# Reading mutations in a minibinder against spore protease YyaC

The target is spore protease YyaC, from Bacillota.

Target sequence: MPKGLRVSVDDALAAQKLGHSLWHDIRHLAPASHRLVALCIGSDRSTGDALGPLTGSFLEELACPQLKVMGTLAQPVHATNLENMMASLQTEPGKPCVIAIDACLGRLESVGKIALSAGALNPGAGVNKELPPVGDYNIVGIVNVSGFMEHLVLQNTRLHLVYRMANIIADAIATLCYRLATSYPAAGQGTRP

Starting binder: RKLTEEERVEKRKEVAEKFLKSKGFKGKLRISKRTKAIIIVLDGDQEMSDEEYDELYRLLARV

Computed backbone of the complex, before any changes:
């Protein structure tokens, strides 16, 4: 059973805790698929909306054959292109496990926390409320307080916080990639003489 | 007496290696360039219990 986790970016072991929890949950959710998609939602038009694409740009630096990255600073994923991006996945063999990554707004005491949950990312959970539910698993960073004037709140969100969250999330997903490589070596690659 | 950041990372690596050996886990460690996190990669289907993770994290936090 997926457990989820919520951890502060100020926890010195945040990346380790998230990586372990992510591995535990993903290996239970998608045993038939060894393919992952990191669906990194947002844009660089405000700091509070940049968590997804910044994380995606960091994830592209991984040499992880099991991971496809969708959404980067250069090629963001948002409401106007999500359908086309998801359709491109349907033309590939096998059903991937989709991990949706986005920023969200929350209560003051939750700001600075990263949360893992099973299931689709719902419109009310992330800052991109126009999106349909997406993903098999989700990672959200609570980047600022929710309430009135949320567009201004997103514009005034500290980039440093978002940057720290993106680095921690990228390390958590790197852990998942490394564990998959040692636990489920790719067929055909390990059989060459 | 006072560890540099580099020494702290190396000490945490040593603590994690000793912990894995003492519990009979097989695997390797990676150091993230990004956050300096100690990434633990266990072989096969091995999995630490919640109690073992809590113990390890307490040891790492003390470094």

All structures and outcomes here are computed predictions, not laboratory measurements.

## 1. I39L/Y53F

In what direction, if any, would I39L/Y53F move predicted binding? Downward, so the starting design remains the running best. On the binder's second strand, Leu39 keeps the target's Thr175 but trades Tyr178 for Asp171. On its second helix, Phe53 lies against the target's Gln16, Lys17 and His20 but lacks the hydroxyl that hydrogen-bonded to His20. Neither mutation can be blamed individually.

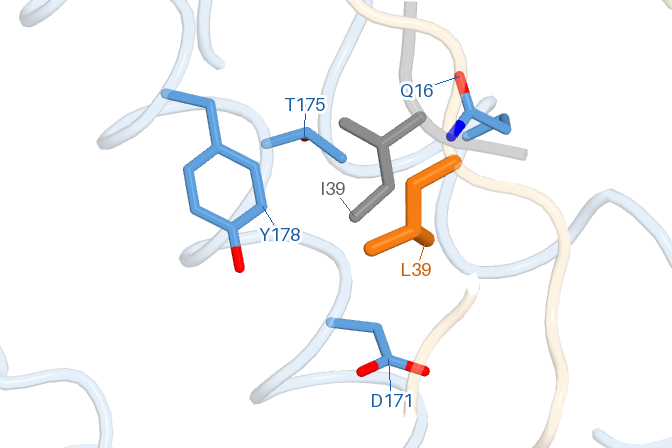
I39L with the old side chain in gray, the new in orange, and target residues Gln16, Asp171, Thr175 and Tyr178 in blue. These views use one predicted model apiece and draw its polar contacts as dashes; a bond that most other predictions lack is treated as absent in the text.

## 2. V41A/L60N

Does V41A/L60N reduce the binder's predicted affinity? Yes, sharply, and no reliable binding arrangement emerges. Strand residue Val41 rested against the target's Tyr178, Arg179 and Thr182, and helix residue Leu60 against its Leu13. Shrinking one and making the other polar plausibly weakens two hydrophobic contacts at once.

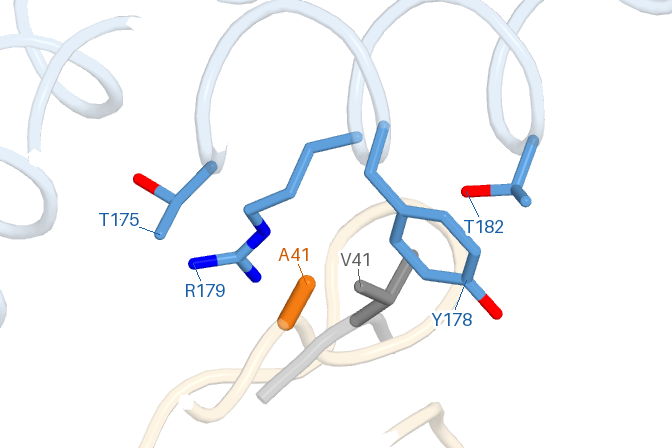
V41A beside target residues Thr175, Tyr178, Arg179 and Thr182.

## 3. Y57I

Does Y57I weaken or strengthen the modelled association? It strengthens it and becomes the running best. In the second helix, Ile57 retains contact with the target's Leu13 and Lys17 while giving up Gln16, and binder Tyr53 loses its hydrogen bond to His20. A compact hydrophobic side chain may fit beside Leu13 and the lysine's carbon chain better than a ring does.

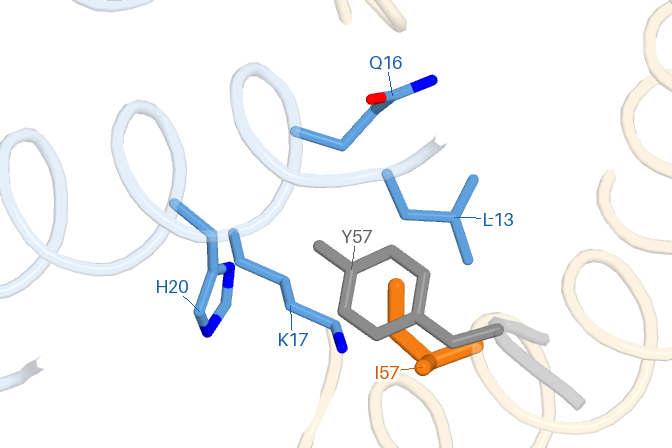
Y57I beside target residues Leu13, Gln16, Lys17 and His20.

## 4. Q46E/E47S

Does Q46E/E47S lower the expected affinity? Yes, it seems to fall steeply. In the loop before the second helix, Gln46 bonded through its backbone to the target's Arg179, while Glu47 met Trp23 and formed salt bridges with Arg27 and Arg179. Glu46 only grazes Thr182, and Ser47 touches Ser183. The binder shifts and its Asp50 takes over both salt bridges, apparently without making up for the lost loop contacts.

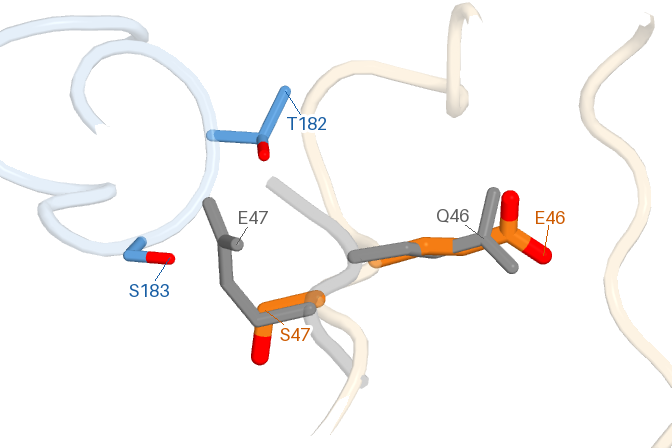
Q46E/E47S near target residues Thr182 and Ser183, with the previous binder overlaid on the variant's pose.

## 5. Q46D/L60I

How would you describe the predicted impact of Q46D/L60I? Strongly negative, most likely. Ile60 still meets the target's Leu13, but Asp46 loses the backbone bond to Arg179, and binder Gly44 and Glu47 let go of Ser183 and Trp23. This suggests a disturbed loop, though the two mutations are not separated.

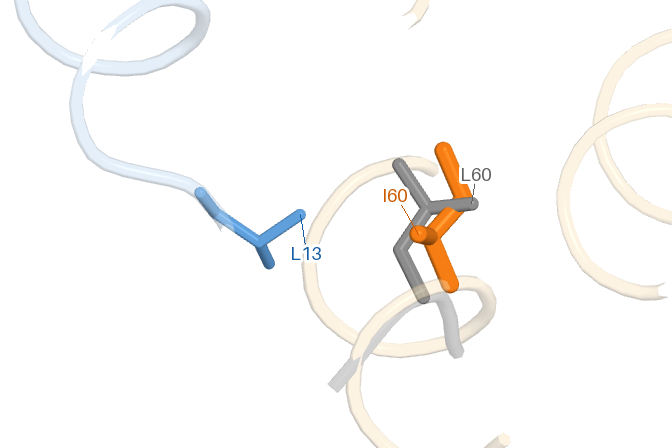
L60I beside target residue Leu13.

## 6. I40L/I57T

Which way, if any, would I40L/I57T move computed binding? Far downward, leaving no dependable placement of the binder. Strand residue Ile40 only brushed the target's Arg179, whereas Ile57 lay against Leu13 and Lys17. Threonine offers less hydrophobic surface there, but the change at 40 could also be responsible.

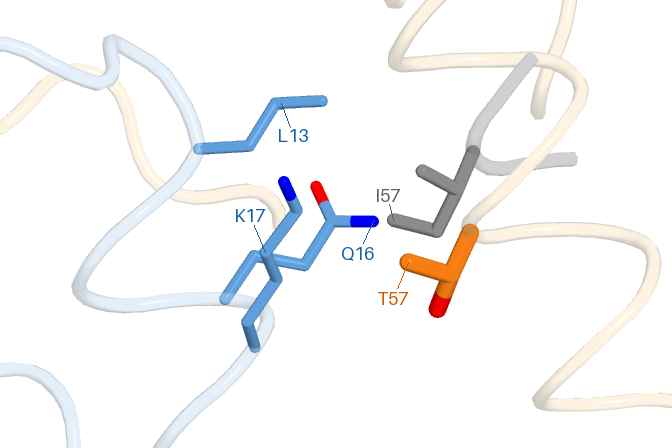
I57T beside target residues Leu13, Gln16 and Lys17.

## 7. I38V/Y53F

Does I38V/Y53F reduce predicted affinity? No, it raises it, and both mutations join Y57I in the running best. Strand residue Ile38 scarcely reached the target's Gln16, but Val38 makes a backbone hydrogen bond to it. Phe53 spreads across Gln16, Lys17 and His20, and binder Asp50 gains a hydrogen bond to His20. Unlike in variant 1, the tyrosine had no bond left to lose, which may help, though the credit belongs to the pair.

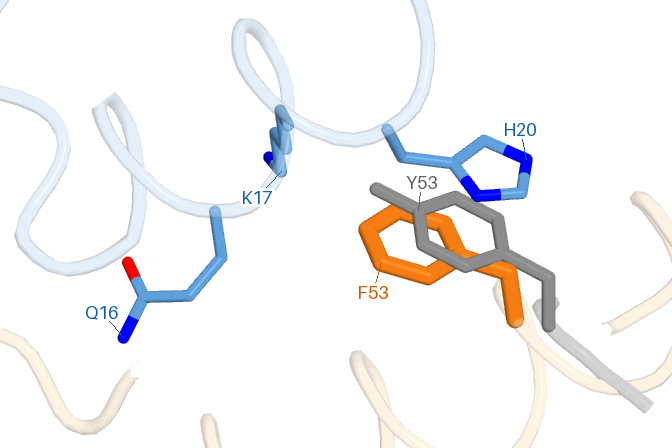
Y53F beside target residues Gln16, Lys17 and His20.

## 8. I40N

Does I40N weaken or strengthen the predicted association? It weakens it greatly. Both side chains make only glancing contact with the target, so the interface does not explain the loss. Isoleucine favors strands more than asparagine does and may support the binder's own fold.

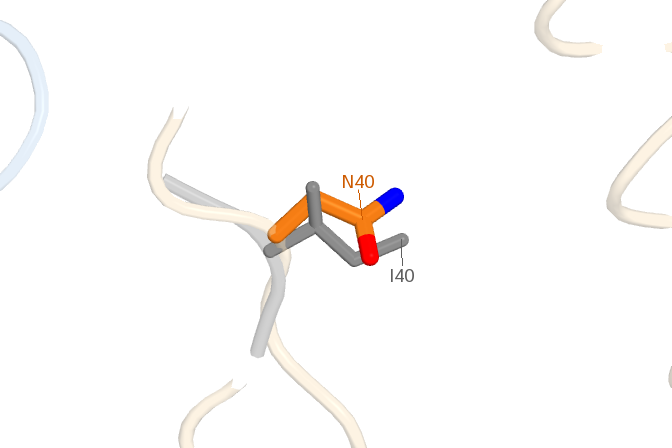
I40N, with no target residue close enough to be drawn.

## 9. R30V

Does R30V lower the modelled affinity? No, it seems about steady, and the running best keeps Arg30. On the binder's first strand, valine leans on the target's Tyr178 as arginine did. That contact seems to depend on nonpolar carbon more than on positive charge.

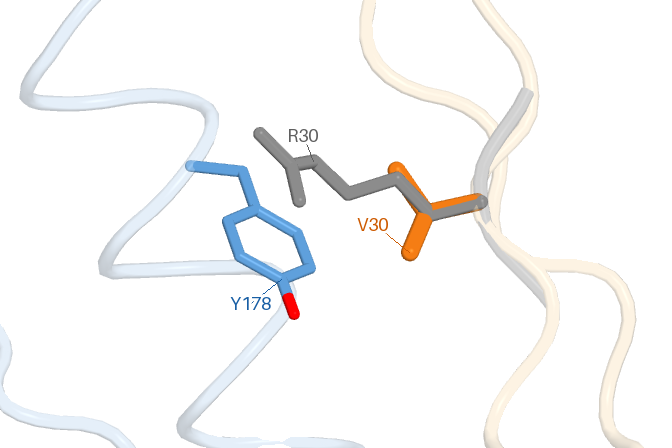
R30V beside target residue Tyr178.

## 10. R30D

What impact would you expect R30D to have on binding? A negative one, most likely. Asp30 makes no lasting contact with the target, and binder Ile39 and Leu42 lose their hold on Thr175 and Thr182. A short, charged side chain probably cannot cover the Tyr178 ring as valine or arginine's stem can.

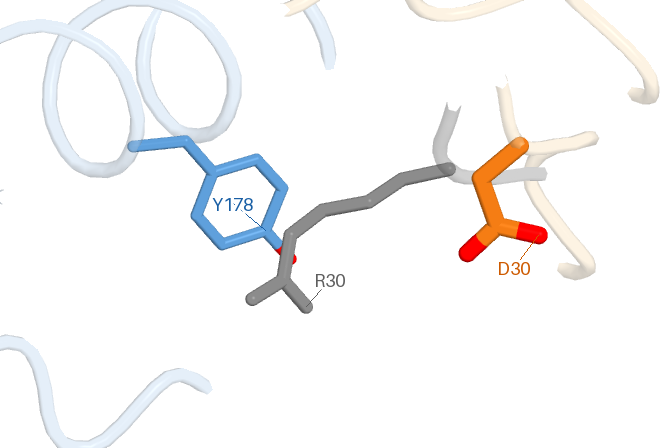
R30D beside target residue Tyr178.

## 11. F53L

In what direction, if any, would F53L move predicted binding? Steeply downward, with no trustworthy docking arrangement. Phe53 spanned the target's Gln16, Lys17 and His20. Leucine is also hydrophobic, so the loss suggests that this helical surface needs the breadth of an aromatic ring.

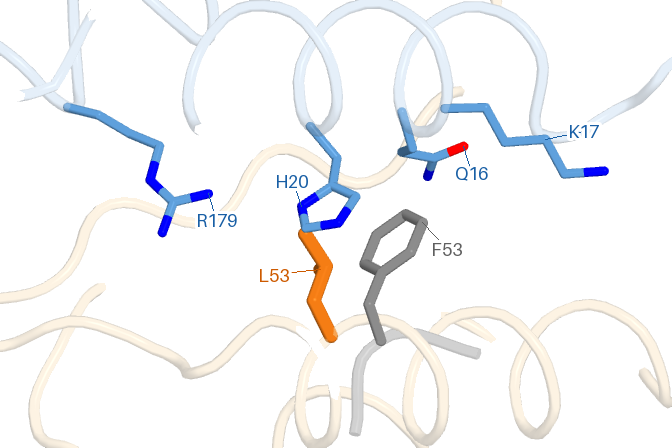
F53L beside target residues Gln16, Lys17, His20 and Arg179.

## 12. R12W/E47K

Does R12W/E47K reduce the computed affinity? Yes, by a wide margin. On the first helix, Trp12 settles against the target's Ala12 and Leu13, which arginine hardly reached. Lys47, however, forfeits the salt bridges to Arg27 and Arg179 and brings positive charge close to Arg27. Repulsion is a plausible cause, although the tryptophan's effect is not isolated.

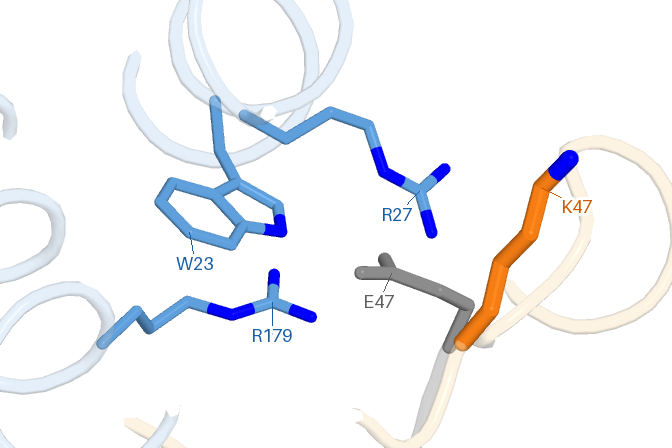
E47K beside target residues Trp23, Arg27 and Arg179.

## 13. I57Y

Does I57Y weaken or strengthen the modelled association? It weakens it severely. The restored tyrosine touches only the target's Leu13, losing Lys17, and a new hydrogen bond from binder Glu47 to His24 does not compensate. As in variant 3, the smaller isoleucine appears to fit better.

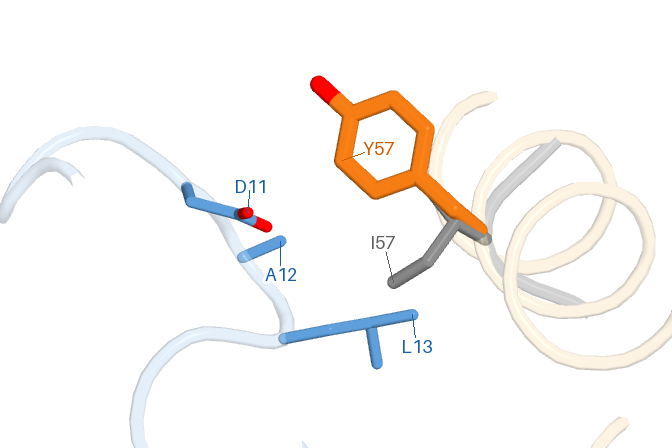
I57Y near target residues Asp11, Ala12 and Leu13, with the previous binder overlaid on the variant's pose.

## 14. K2P

Does K2P lower the expected affinity? No, it seems essentially unchanged, and Lys2 stays. Neither side chain engages the target consistently from this loop at the binder's N-terminus, which probably explains the tolerance.

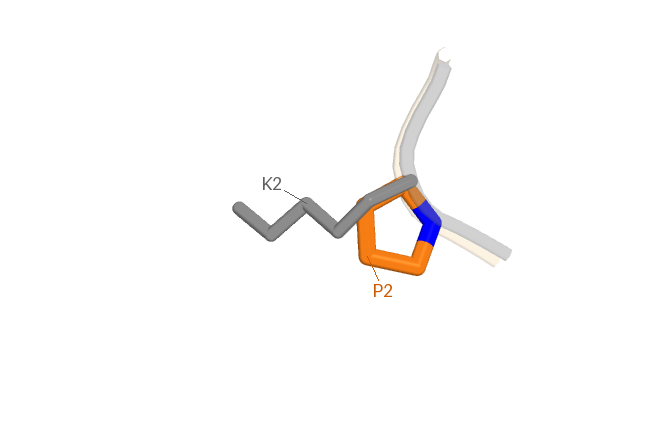
K2P, with no target residue close enough to be drawn.

## 15. I39L

How would you describe the predicted impact of I39L alone? Positive, most likely, and it joins the running best. Leu39 exchanges the target's Thr175 and Tyr178 for Asp171. Further along, binder Leu42 now rests against Arg179 and Gly44 forms backbone bonds to Arg179 and Thr182, while Glu47 loses some contact with Trp23 and Arg27. Leucine may let the strand and loop seat better. Variant 1 contained both Leu39 and Phe53 yet fared worse, so the surrounding residues seem to matter.

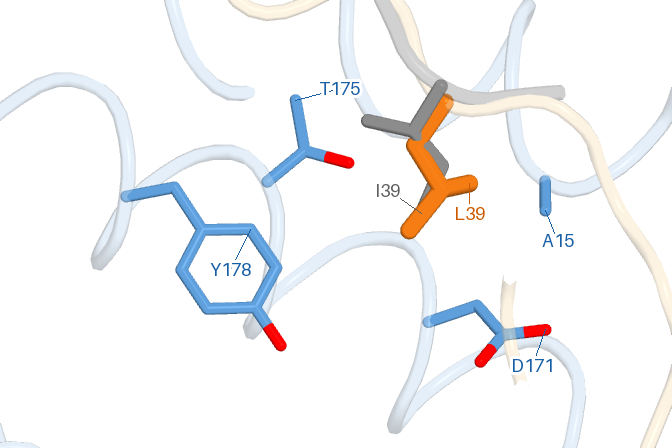
I39L beside target residues Ala15, Asp171, Thr175 and Tyr178.

## 16. S32F/L39Y

Which way, if any, would S32F/L39Y move predicted binding? Downward, so neither mutation is kept. On the first strand, Phe32 covers the target's Asp171, Thr175 and Tyr178 but sacrifices serine's hydrogen bond to Asp171. Tyr39 reaches Gln16 and Thr175, while binder Val41 and Leu42 lose Arg179. Together, the two rings may crowd the strands out of position.

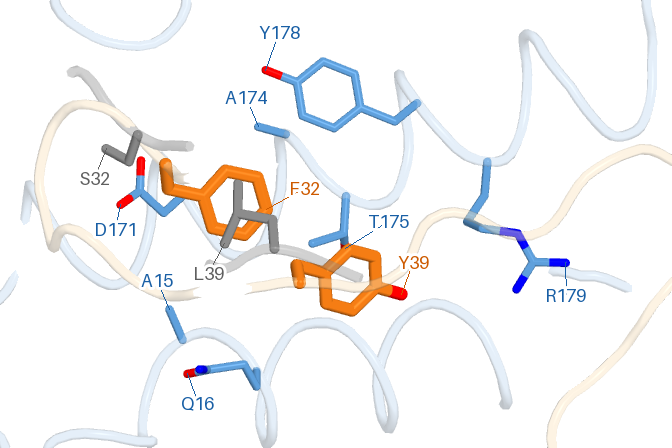
S32F/L39Y beside target residues Ala15, Gln16, Asp171, Ala174, Thr175, Tyr178 and Arg179.

## What YyaC wants from a binder

The best design is variant 15, carrying I38V/I39L/Y53F/Y57I. Its modelled interface is confident, and it is predicted to be far better than the start.

Final binder: RKLTEEERVEKRKEVAEKFLKSKGFKGKLRISKRTKAVLIVLDGDQEMSDEEFDELIRLLARV

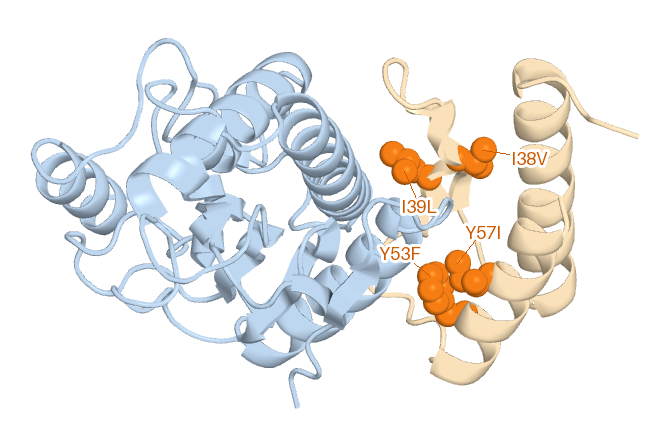
The final complex, with the target in pale blue, the binder in pale orange, and side chains that differ from the start as orange spheres.

Against the target's Leu13, Gln16, Lys17 and His20, the predictions favor an aromatic ring at binder position 53 and a compact hydrophobic isoleucine at 57. Leu60 also covers Leu13, and Asp50 pairs with the target's Lys3 and His20.

Along the target's helix from Asp171 to Thr182, they favor aliphatic Leu39 and Val41, with nonpolar carbon at binder position 30 facing Tyr178. Backbone hydrogen bonds anchor Val38 to the target's Gln16, and Leu42, Gly44 and Gln46 to its Arg179. Binder Ser32 and Thr35 hydrogen-bond to Asp171, and Arg34 forms a salt bridge with Glu61, though none of these three was changed alone.

The predictions disfavor Asp30, Leu53, Tyr57 and Asn40, the last despite that position's minimal contact with the target. Paired mutations give less certain warnings against an acid at 46, replacing Glu47 (especially with a positive charge), smaller or more polar residues at 41, 57 and 60, and rings at both 32 and 39.